Antibody Fv designs against a Tevenvirinae phage protein

Target sequence: MTDITKQELVWITPIEYADRYIVSAANRYFKADGSELIIPCVRHYSREHHHIIDLLLESGQIQSKMAYDLNQGFIDQYSNYWTRKEALIIATNANQIGRHRPKTWPEDELFSEDLY

Starting heavy and light chains, each numbered sequentially: VH: QVQLQQSGAELVRPGASVTLSCKASGYTFTDYEMHWVKQTPVHGLEWIGTILPGLDDIAYNQKFKGKAILTAGKSSSTAYMELRSLTSEDSAVYYCTGLYHSPYYWGQGTLVTVSA VL: DVVMTQTPLSLPVSLGDQASISCRSSQSLQNIDGESALHWYLQKPGQSPNLLIYKVSSRFSGVPDRFSGSGSGTDFTLKISRVEAEDLGVYFCSQASQLPFTFGGGTKLEIK

This is the structural model for those sequences.
């Protein structure tokens, strides 16, 4: 098991993660030309998000409405997409973890439940 | 505390259908993916498909499209897989699992034996 | 489909030996963020598979630190520094970089 703690994550925060905070979960989808479409969501499987994705799929704007694994991430206040592991570093450094309930497992990945 | 409890072994005739179940406990069923995996000695582990129970969003391995049908009962926290038009090739152990994502656990497996 | 090739297929060991299992993918598993959706499972005799290592090198809860994962791109390795009896079974790698998710053929770790 990785023994990364909140204190260790803050200590090793690279400069590119500094001065950021996580504002939303987000799913990453792909258009027919392979370019990304990053869609914010309350949770990775929230109803509101799903309704939007259905419309995008029906219109041919995205190729699949399933976001999986590394395509289930988060966005910061600058609209940059971060994977669960990257977003955990950012959220820990910004003191966003554990405010509403204990950190979920695994300790080195961010889940929307960790934030709200 | 997380548990995925699968239904019992099935002995079925060729041409029939069978529905397997996977009852989840210890986490919020509708917040996470549920995967189904087939295991045989010849082909090893094969991913069948994924359902997002909160959205009824489904992705299938093309190999199993039309053979397997994934559904979920949200109020019962139970995922289901129907296997149609059974042949001897469908004899296998079938697992429900979170794979690499919460829940990280596998069900105990359900043996399906198709015999005349 | 991404083909996952494991070597060796069988790995006989004495208790206390180091063991090394290779997993090679037919195409890169590295996403645009530099992470790889490469996971390792252990299936002990008579049991379902259990997650051992996720995303190349992260150990699942309760997995001893004698297990380590490494690699990038198309080449990945699982190492066991000192094999114990509880480590015996079949090891599988898998990829979740693209659909369909695919598994390696397995490596049976067994006593000489």
């Amino acid at each position: 098991m990785t023994d990364i703690t909140k204190q260790e994550l803050v200590w090793i925060t690279p400069i590119e993660y500094a001065d950021r905070y996580i504002v939303s979960a987000a799913n990453r989808y792909f258009k027919a030309d392979g370019s990304e479409l990053i869609i914010p969501c309350v949770r990775h499987y929230s109803r509101e998000h799903h309704h939007i994705i259905d419309l995008l799929l029906e219109s041919g704007q995205i190729q699949s409405k399933m976001a999986y694994d590394l395509n289930q991430g988060f966005i910061d206040q600058y609209s940059n997409y971060w994977t669960r592991k990257e977003a955990l570093i950012i959220a820990t450094n910004a003191n966003q973890i554990g405010r509403h309930r204990p950190k979920t497992w695994p300790e080195d990945e961010l889940f929307s439940e960790d934030l709200y | 505390q997380v548990q995925l409890q699968q239904s019992g072994a099935e002995l079925v005739r060729p041409g029939a259908s069978v529905t397997l179940s996977c009852k989840a406990s210890g986490y919020t069923f509708t917040d996470y993916e549920m995967h189904w995996v087939k295991q045989t000695p010849v082909h090893g582990l094969e991913w069948i498909g994924t359902i997002l129970p909160g959205l009824d969003d489904i992705a299938y391995n093309q190999k199993f499209k039309g053979k397997a049908i994934l559904t979920a009962g949200k109020s019962s926290s139970t995922a289901y897989m129907e296997l149609r038009s059974l042949t001897s090739e469908d004899s296998a152990v079938y697992y429900c699992t979170g794979l690499y994502h919460s829940p990280y656990y596998w069900g105990q497996g359900t043996l399906v034996t198709v015999s005349a | 489909d991404v083909v996952m090739t494991q070597t060796p297929l069988s790995l006989p060991v004495s208790l206390g030996d180091q063991a090394s299992i290779s997993c090679r993918s037919s195409q890169s598993l590295q996403n645009i963020d530099g992470e790889s959706a490469l996971h390792w499972y252990l299936q002990k005799p008579g049991q379902s598979p259990n997650l051992l290592i996720y995303k190349v090198s992260s150990r699942f809860s309760g997995v001893p630190d004698r297990f380590s994962g490494s690699g990038s791109g198309t080449d990945f390795t699982l190492k066991i520094s000192r094999v114990e009896a509880e480590d015996l079974g079949v090891y599988f790698c898998s990829q979740a970089s693209q659909l369909p998710f695919t598994f390696g053929g397995g490596t049976k770790l067994e006593i000489k």

All structures and binding effects described here were predicted by computation, not measured in a laboratory.

Trial 1. Heavy Y104->E ranked worse than the starting design, which remained the template, meaning the best design so far. The CDR-H3 tyrosine had packed against target W105 and P106 and hydrogen-bonded to target E109. The variant could not be placed reliably on the target. Glutamate probably suited the site poorly because it removed the ring and brought negative charge toward E109.

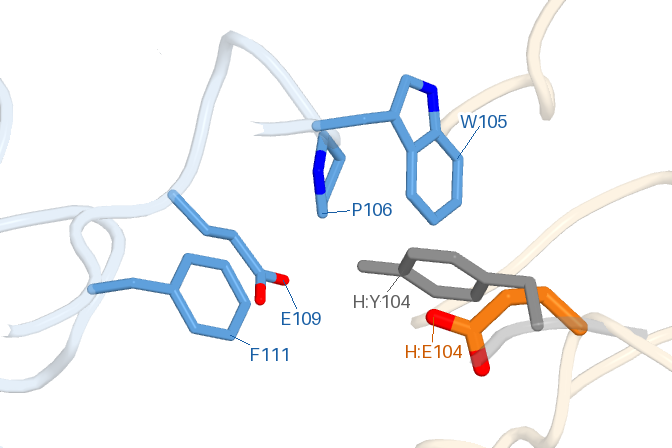
Heavy Y104->E near target W105, P106, E109 and F111, with the old side chain gray, the new one orange and target residues blue. The close-ups each come from a single predicted structure, whose polar contacts are dashed; a bond that most other predictions lack is treated as absent in the text.

Trial 2. With heavy D57->E / heavy Y104->K, predicted affinity decreased, and the pair was dropped. Heavy D57 had rested against target H50 and K65, and the variant's binding mode was uncertain. Neither charge at heavy 104 had helped, which hinted that the ring mattered, although the longer acid at heavy 57 could also have contributed.

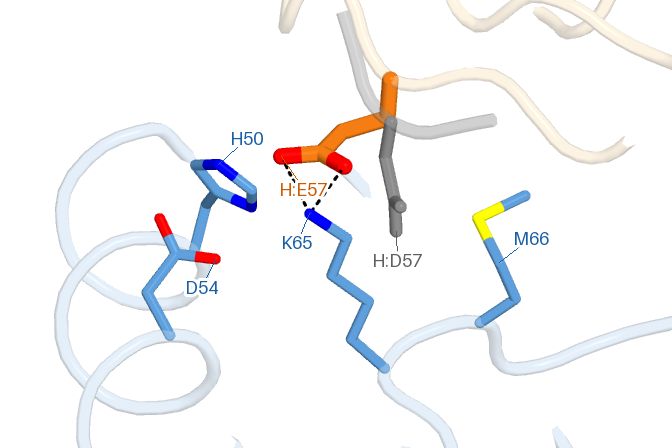
Heavy D57->E beside target H50, D54, K65 and M66.

Trial 3. Light D33->Q was expected to reduce affinity and was not kept. This CDR-L1 aspartate had formed a salt bridge with target R28 and packed against target T83, while lying close to the acidic target E86. No dependable pose emerged for glutamine. The attraction to R28 was probably worth more than any relief from repulsion by E86.

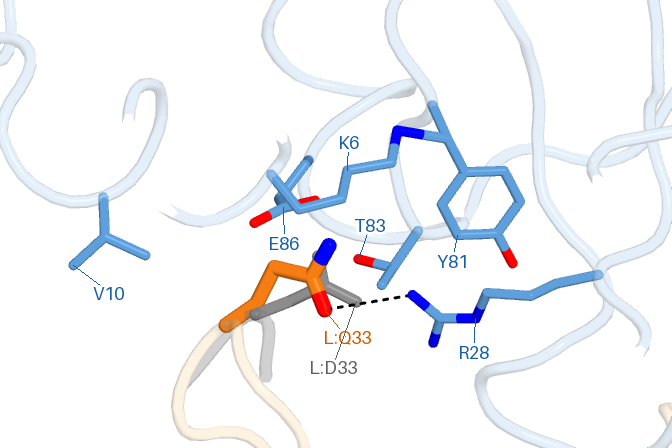
Light D33->Q among target residues including R28, T83 and E86.

Trial 4. Heavy L99->H / light G34->N ranked better and became the template. Neither position held a steady contact with the target before or after. Elsewhere, heavy Y104 lost its packing on target W105, and light K55 lost its packing on target L70. The contacts did not explain the gain, though an effect on the shape of CDR-H3 or CDR-L1 was possible.

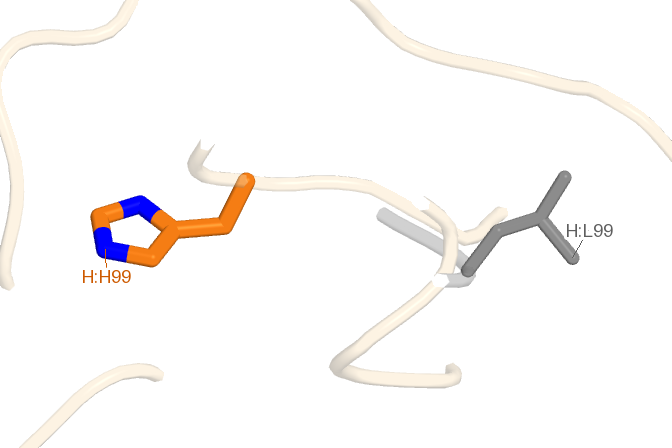
Heavy L99->H, with the old binder laid onto the new pose and no target residue near enough to draw.

Trial 5. Predicted affinity fell sharply with light E35->H / light K55->N, so the template stayed. Light E35 had packed against target L70, T83 and K85 and hydrogen-bonded to T83. Light K55 had formed salt bridges with target D69 and E109. The resulting complex was too uncertain to read. Removing the positive charge between those acids was a plausible cause, but the replacements were not tested separately.

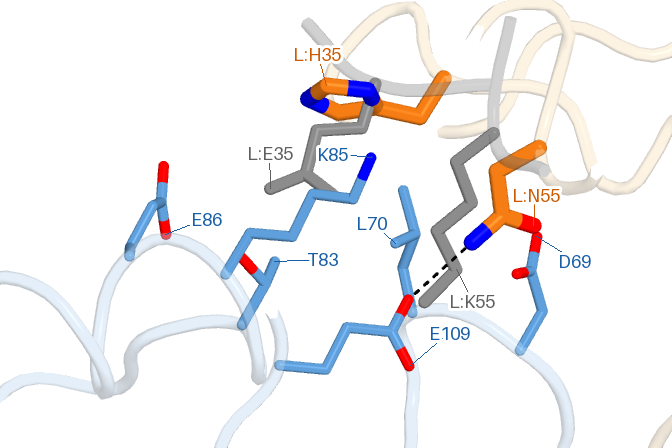
Light E35->H / light K55->N near target D69, L70, T83, K85, E86 and E109.

Trial 6. Heavy E33->M left predicted affinity about the same and was not adopted. The CDR-H1 glutamate had hydrogen-bonded to target Y45 and Q72 and packed against Y45. Methionine gave up the hydrogen bonds and lay against target Y45, M66 and Y68. Nonpolar packing apparently made up for the lost polar contacts.

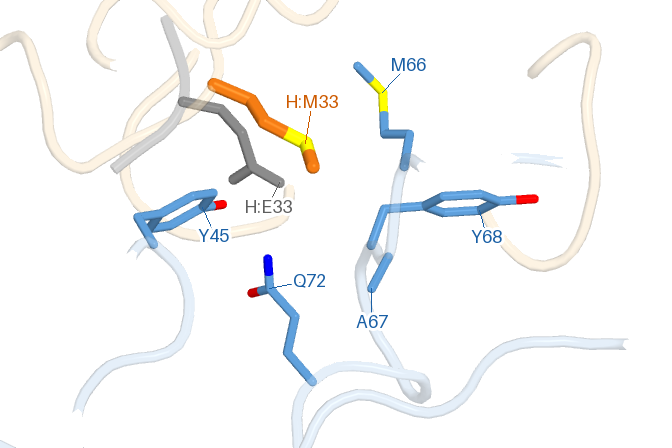
Heavy E33->M with target Y45, M66, A67, Y68 and Q72.

Trial 7. Heavy L52->E / light A37->R ranked far worse and was discarded. Heavy L52 had packed against target Y45 and M66, and light A37 against target D69. The model found no convincing arrangement for the variant. Arginine might seem a good partner for D69, but it may have been too large for an alanine's space. Burying glutamate against Y45 and M66 could also have been costly.

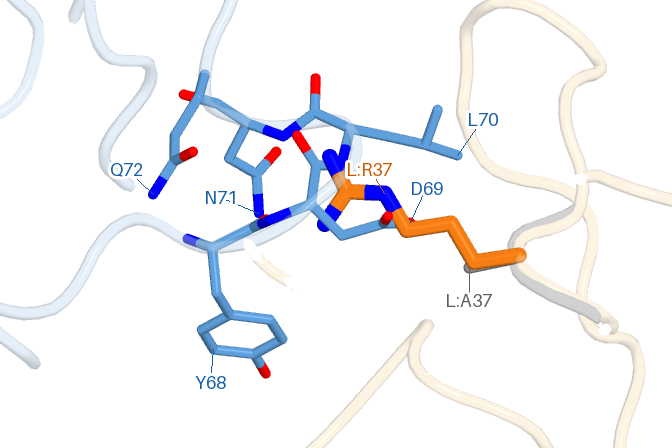
Light A37->R near target Y68, D69, L70, N71 and Q72, with the variant laid onto the earlier design's pose.

Trial 8. Light S58->E / light S97->N was expected to reduce affinity greatly, and the template was retained. Light S58 in CDR-L2 had hydrogen-bonded to target K85 and D108, whereas light S97 in CDR-L3 had only grazed target Y68. The variant's placement was unresolved. Glutamate could attract K85, but it cannot normally donate a hydrogen bond and would repel D108, making it the likelier cause.

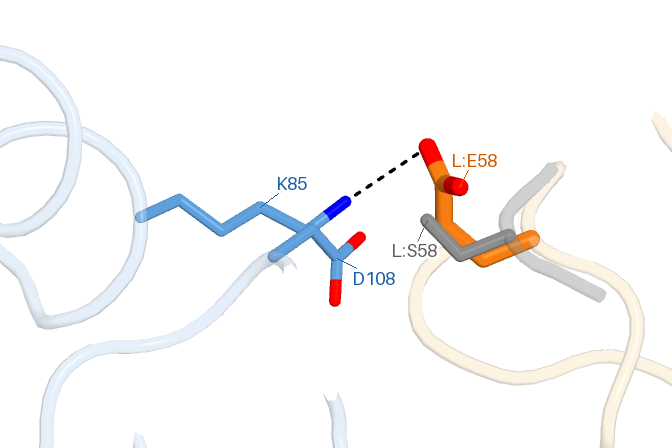
Light S58->E beside target K85 and D108.

Trial 9. Heavy D31->G / light F101->I ranked about level with the template and was set aside. Glycine removed an acid near target E113 and only brushed target Y45. Isoleucine lost the packing that light F101 had made on target Y68. Heavy H101 also gained a hydrogen bond to the backbone of target W105, while heavy E33 stopped packing on Y45. The gains and losses may have cancelled.

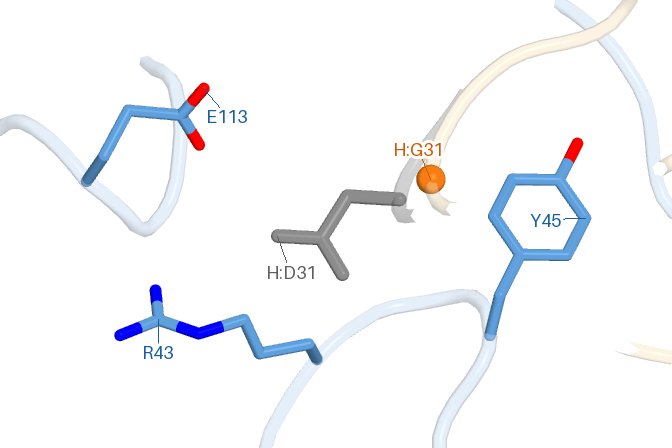
Heavy D31->G near target R43, Y45 and E113.

Trial 10. Light Y54->W / light Q98->T made no appreciable difference to predicted affinity and was not carried forward. The framework tyrosine had packed against target P106, D108 and E109 and hydrogen-bonded to D108. Tryptophan lost D108 but kept P106 and E109 and reached target W105. Threonine lost a marginal contact with target Y68. Either aromatic ring appeared acceptable at light 54.

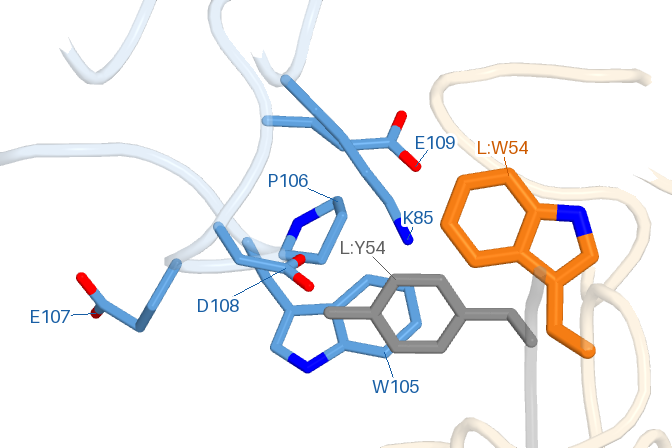
Light Y54->W with target K85 and the stretch from W105 to E109.

Trial 11. With light I32->R / light E35->L, predicted affinity increased, and this design became the template. Light I32 had scarcely reached target R28 and E36. Arginine packed along target R28, F30 and E36 and formed a salt bridge with E36. Leucine kept the packing on target L70 and T83, giving up the hydrogen bond to T83 and the contact with target K85 but removing a charge near target E86. Light A37 and K55 also came to rest on L70. Both the new charge pair and the less acidic loop may have helped.

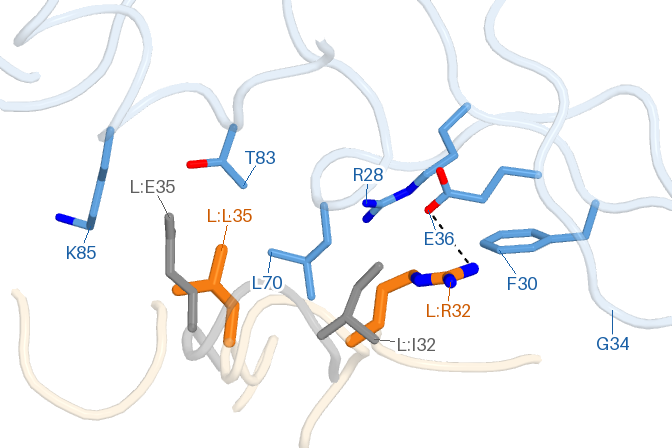
Light I32->R / light E35->L with target R28, F30, G34, E36, L70, T83 and K85.

Trial 12. Light L99->V was expected to enhance affinity and was taken into the template. Both side chains packed against target Y68 from CDR-L3, so the contacts offered no clear explanation. The shorter valine may simply have fitted the ring more comfortably.

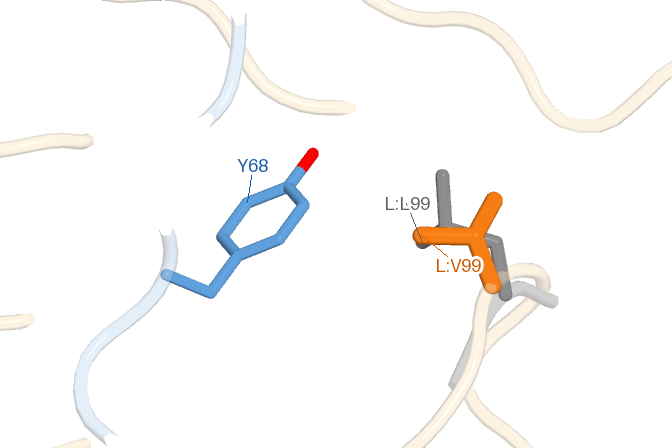
Light L99->V against target Y68.

Trial 13. Light R32->N / light V99->I ranked far worse, leaving the template unchanged. Arginine had supplied packing on target R28, F30 and E36, a salt bridge to E36 and a hydrogen bond to the backbone of target G34. Asparagine retained only a faint contact with E36, while isoleucine still packed on target Y68. This pointed to the loss of arginine's reach and charge, although the extra bulk at light 99 could have added to the penalty.

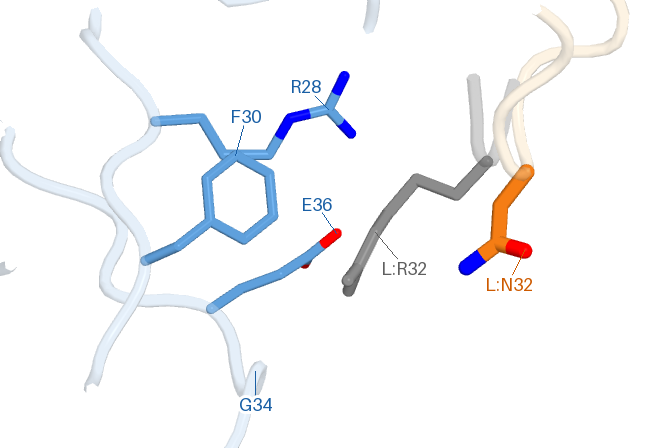
Light R32->N near target R28, F30, G34 and E36.

Trial 14. For heavy H101->F / light D33->Y, predicted affinity decreased steeply, and neither replacement was kept. Heavy H101 had packed against target T104 and F111 and hydrogen-bonded to the backbone of target W105, a bond that a phenylalanine side chain cannot make. Tyrosine removed the charge that paired with target R28, as glutamine had in trial 3. No trustworthy complex was obtained, and either loss could have been responsible.

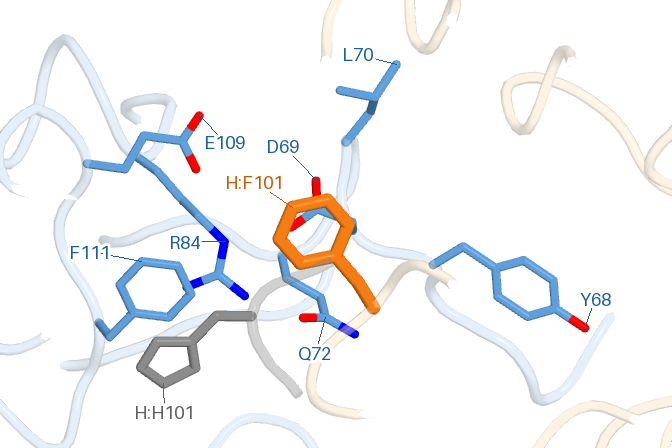
Heavy H101->F near target residues including Q72, R84, E109 and F111, with the variant laid onto the earlier design's pose.

Trial 15. Heavy L55->D / light L35->N was expected to reduce affinity substantially and was rejected. Heavy L55 in CDR-H2 had packed against target Y45, R47 and H50, and light L35 against target L70 and T83. The variant had no well-defined binding mode. Short polar side chains probably covered these surfaces poorly, even with R47 available as a partner for aspartate.

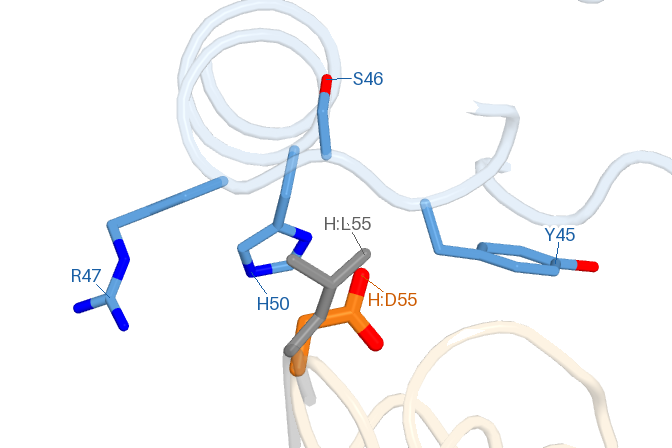
Heavy L55->D beside target Y45, S46, R47 and H50.

Trial 16. Heavy L52->S / heavy P103->V ranked better and replaced the template. Serine kept the contact with target Y45 but lost target M66, as did heavy A59. Valine packed against target W105, where proline had made no steady contact, and heavy D31 gained a salt bridge with target R43. The new CDR-H3 packing and a small shift of the heavy chain could each have contributed.

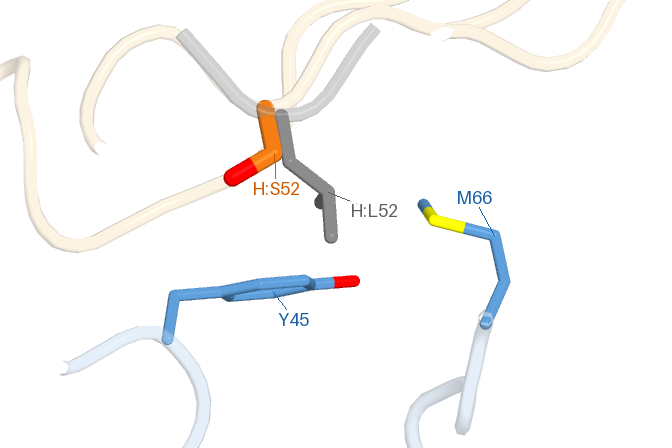
Heavy L52->S near target Y45 and M66.

Trial 17. Light S36->A / light A37->S left the ranking essentially unchanged and was not adopted. Light 36 stayed at the fringe of target L70. Light 37 traded packing on L70 for a hydrogen bond to target D69. Meanwhile, heavy D31 lost its salt bridge with target R43, and the backbone of heavy G54 lost a hydrogen bond to target R47. Either small residue seemed tolerable at light 37.

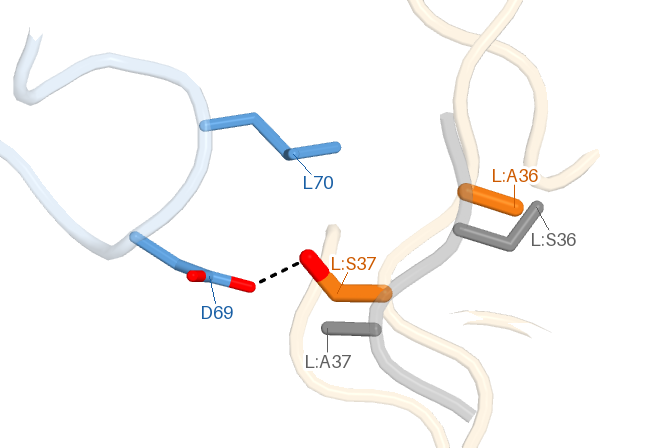
Light S36->A / light A37->S beside target D69 and L70.

The best design overall came from trial 16. It carried heavy L52->S / L99->H / P103->V and light I32->R / G34->N / E35->L / L99->V, ranked far better than the start and had a confidently predicted interface.

Final sequences: VH: QVQLQQSGAELVRPGASVTLSCKASGYTFTDYEMHWVKQTPVHGLEWIGTISPGLDDIAYNQKFKGKAILTAGKSSSTAYMELRSLTSEDSAVYYCTGHYHSVYYWGQGTLVTVSA VL: DVVMTQTPLSLPVSLGDQASISCRSSQSLQNRDNLSALHWYLQKPGQSPNLLIYKVSSRFSGVPDRFSGSGSGTDFTLKISRVEAEDLGVYFCSQASQVPFTFGGGTKLEIK

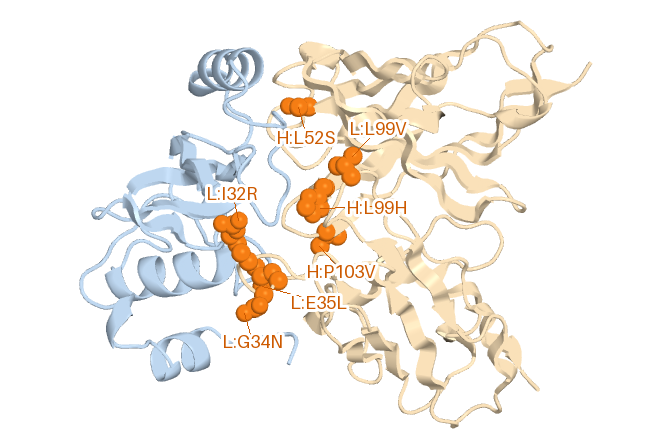
The final complex, with the target pale blue, the binder pale orange and side chains that differ from the start as orange spheres.

Against this target, the predictions favored well-placed charges on the light chain: a long, positive arginine at light 32 for target E36 and F30, aspartate at light 33 for target R28, and lysine at light 55 between target D69 and E109. Of these, only the aspartate was tested alone.

The favored packing came from moderate-sized nonpolar side chains, with light V99 on target Y68, light L35 on target L70 and T83, heavy L55 on target Y45, R47 and H50, and heavy V103 on target W105. An aromatic residue at light 54 also suited W105. Heavy H101 combined packing on target F111 with hydrogen bonds to target T104 and the W105 backbone, and heavy D57 paired with target H50 and K65. Small side chains were favored at light 37 and accommodated at heavy 52, while heavy 33 accepted glutamate or methionine.

The predictions disfavored neutralizing light D33 and putting glutamate at heavy 104, although heavy Y104 was no longer a steady contact in the final design. With less certainty, because the evidence came from paired replacements, they also argued against removing the charge at light 32 or 55, acids at heavy 52, heavy 55 or light 58, arginine at light 37, asparagine at light 35 and phenylalanine at heavy 101.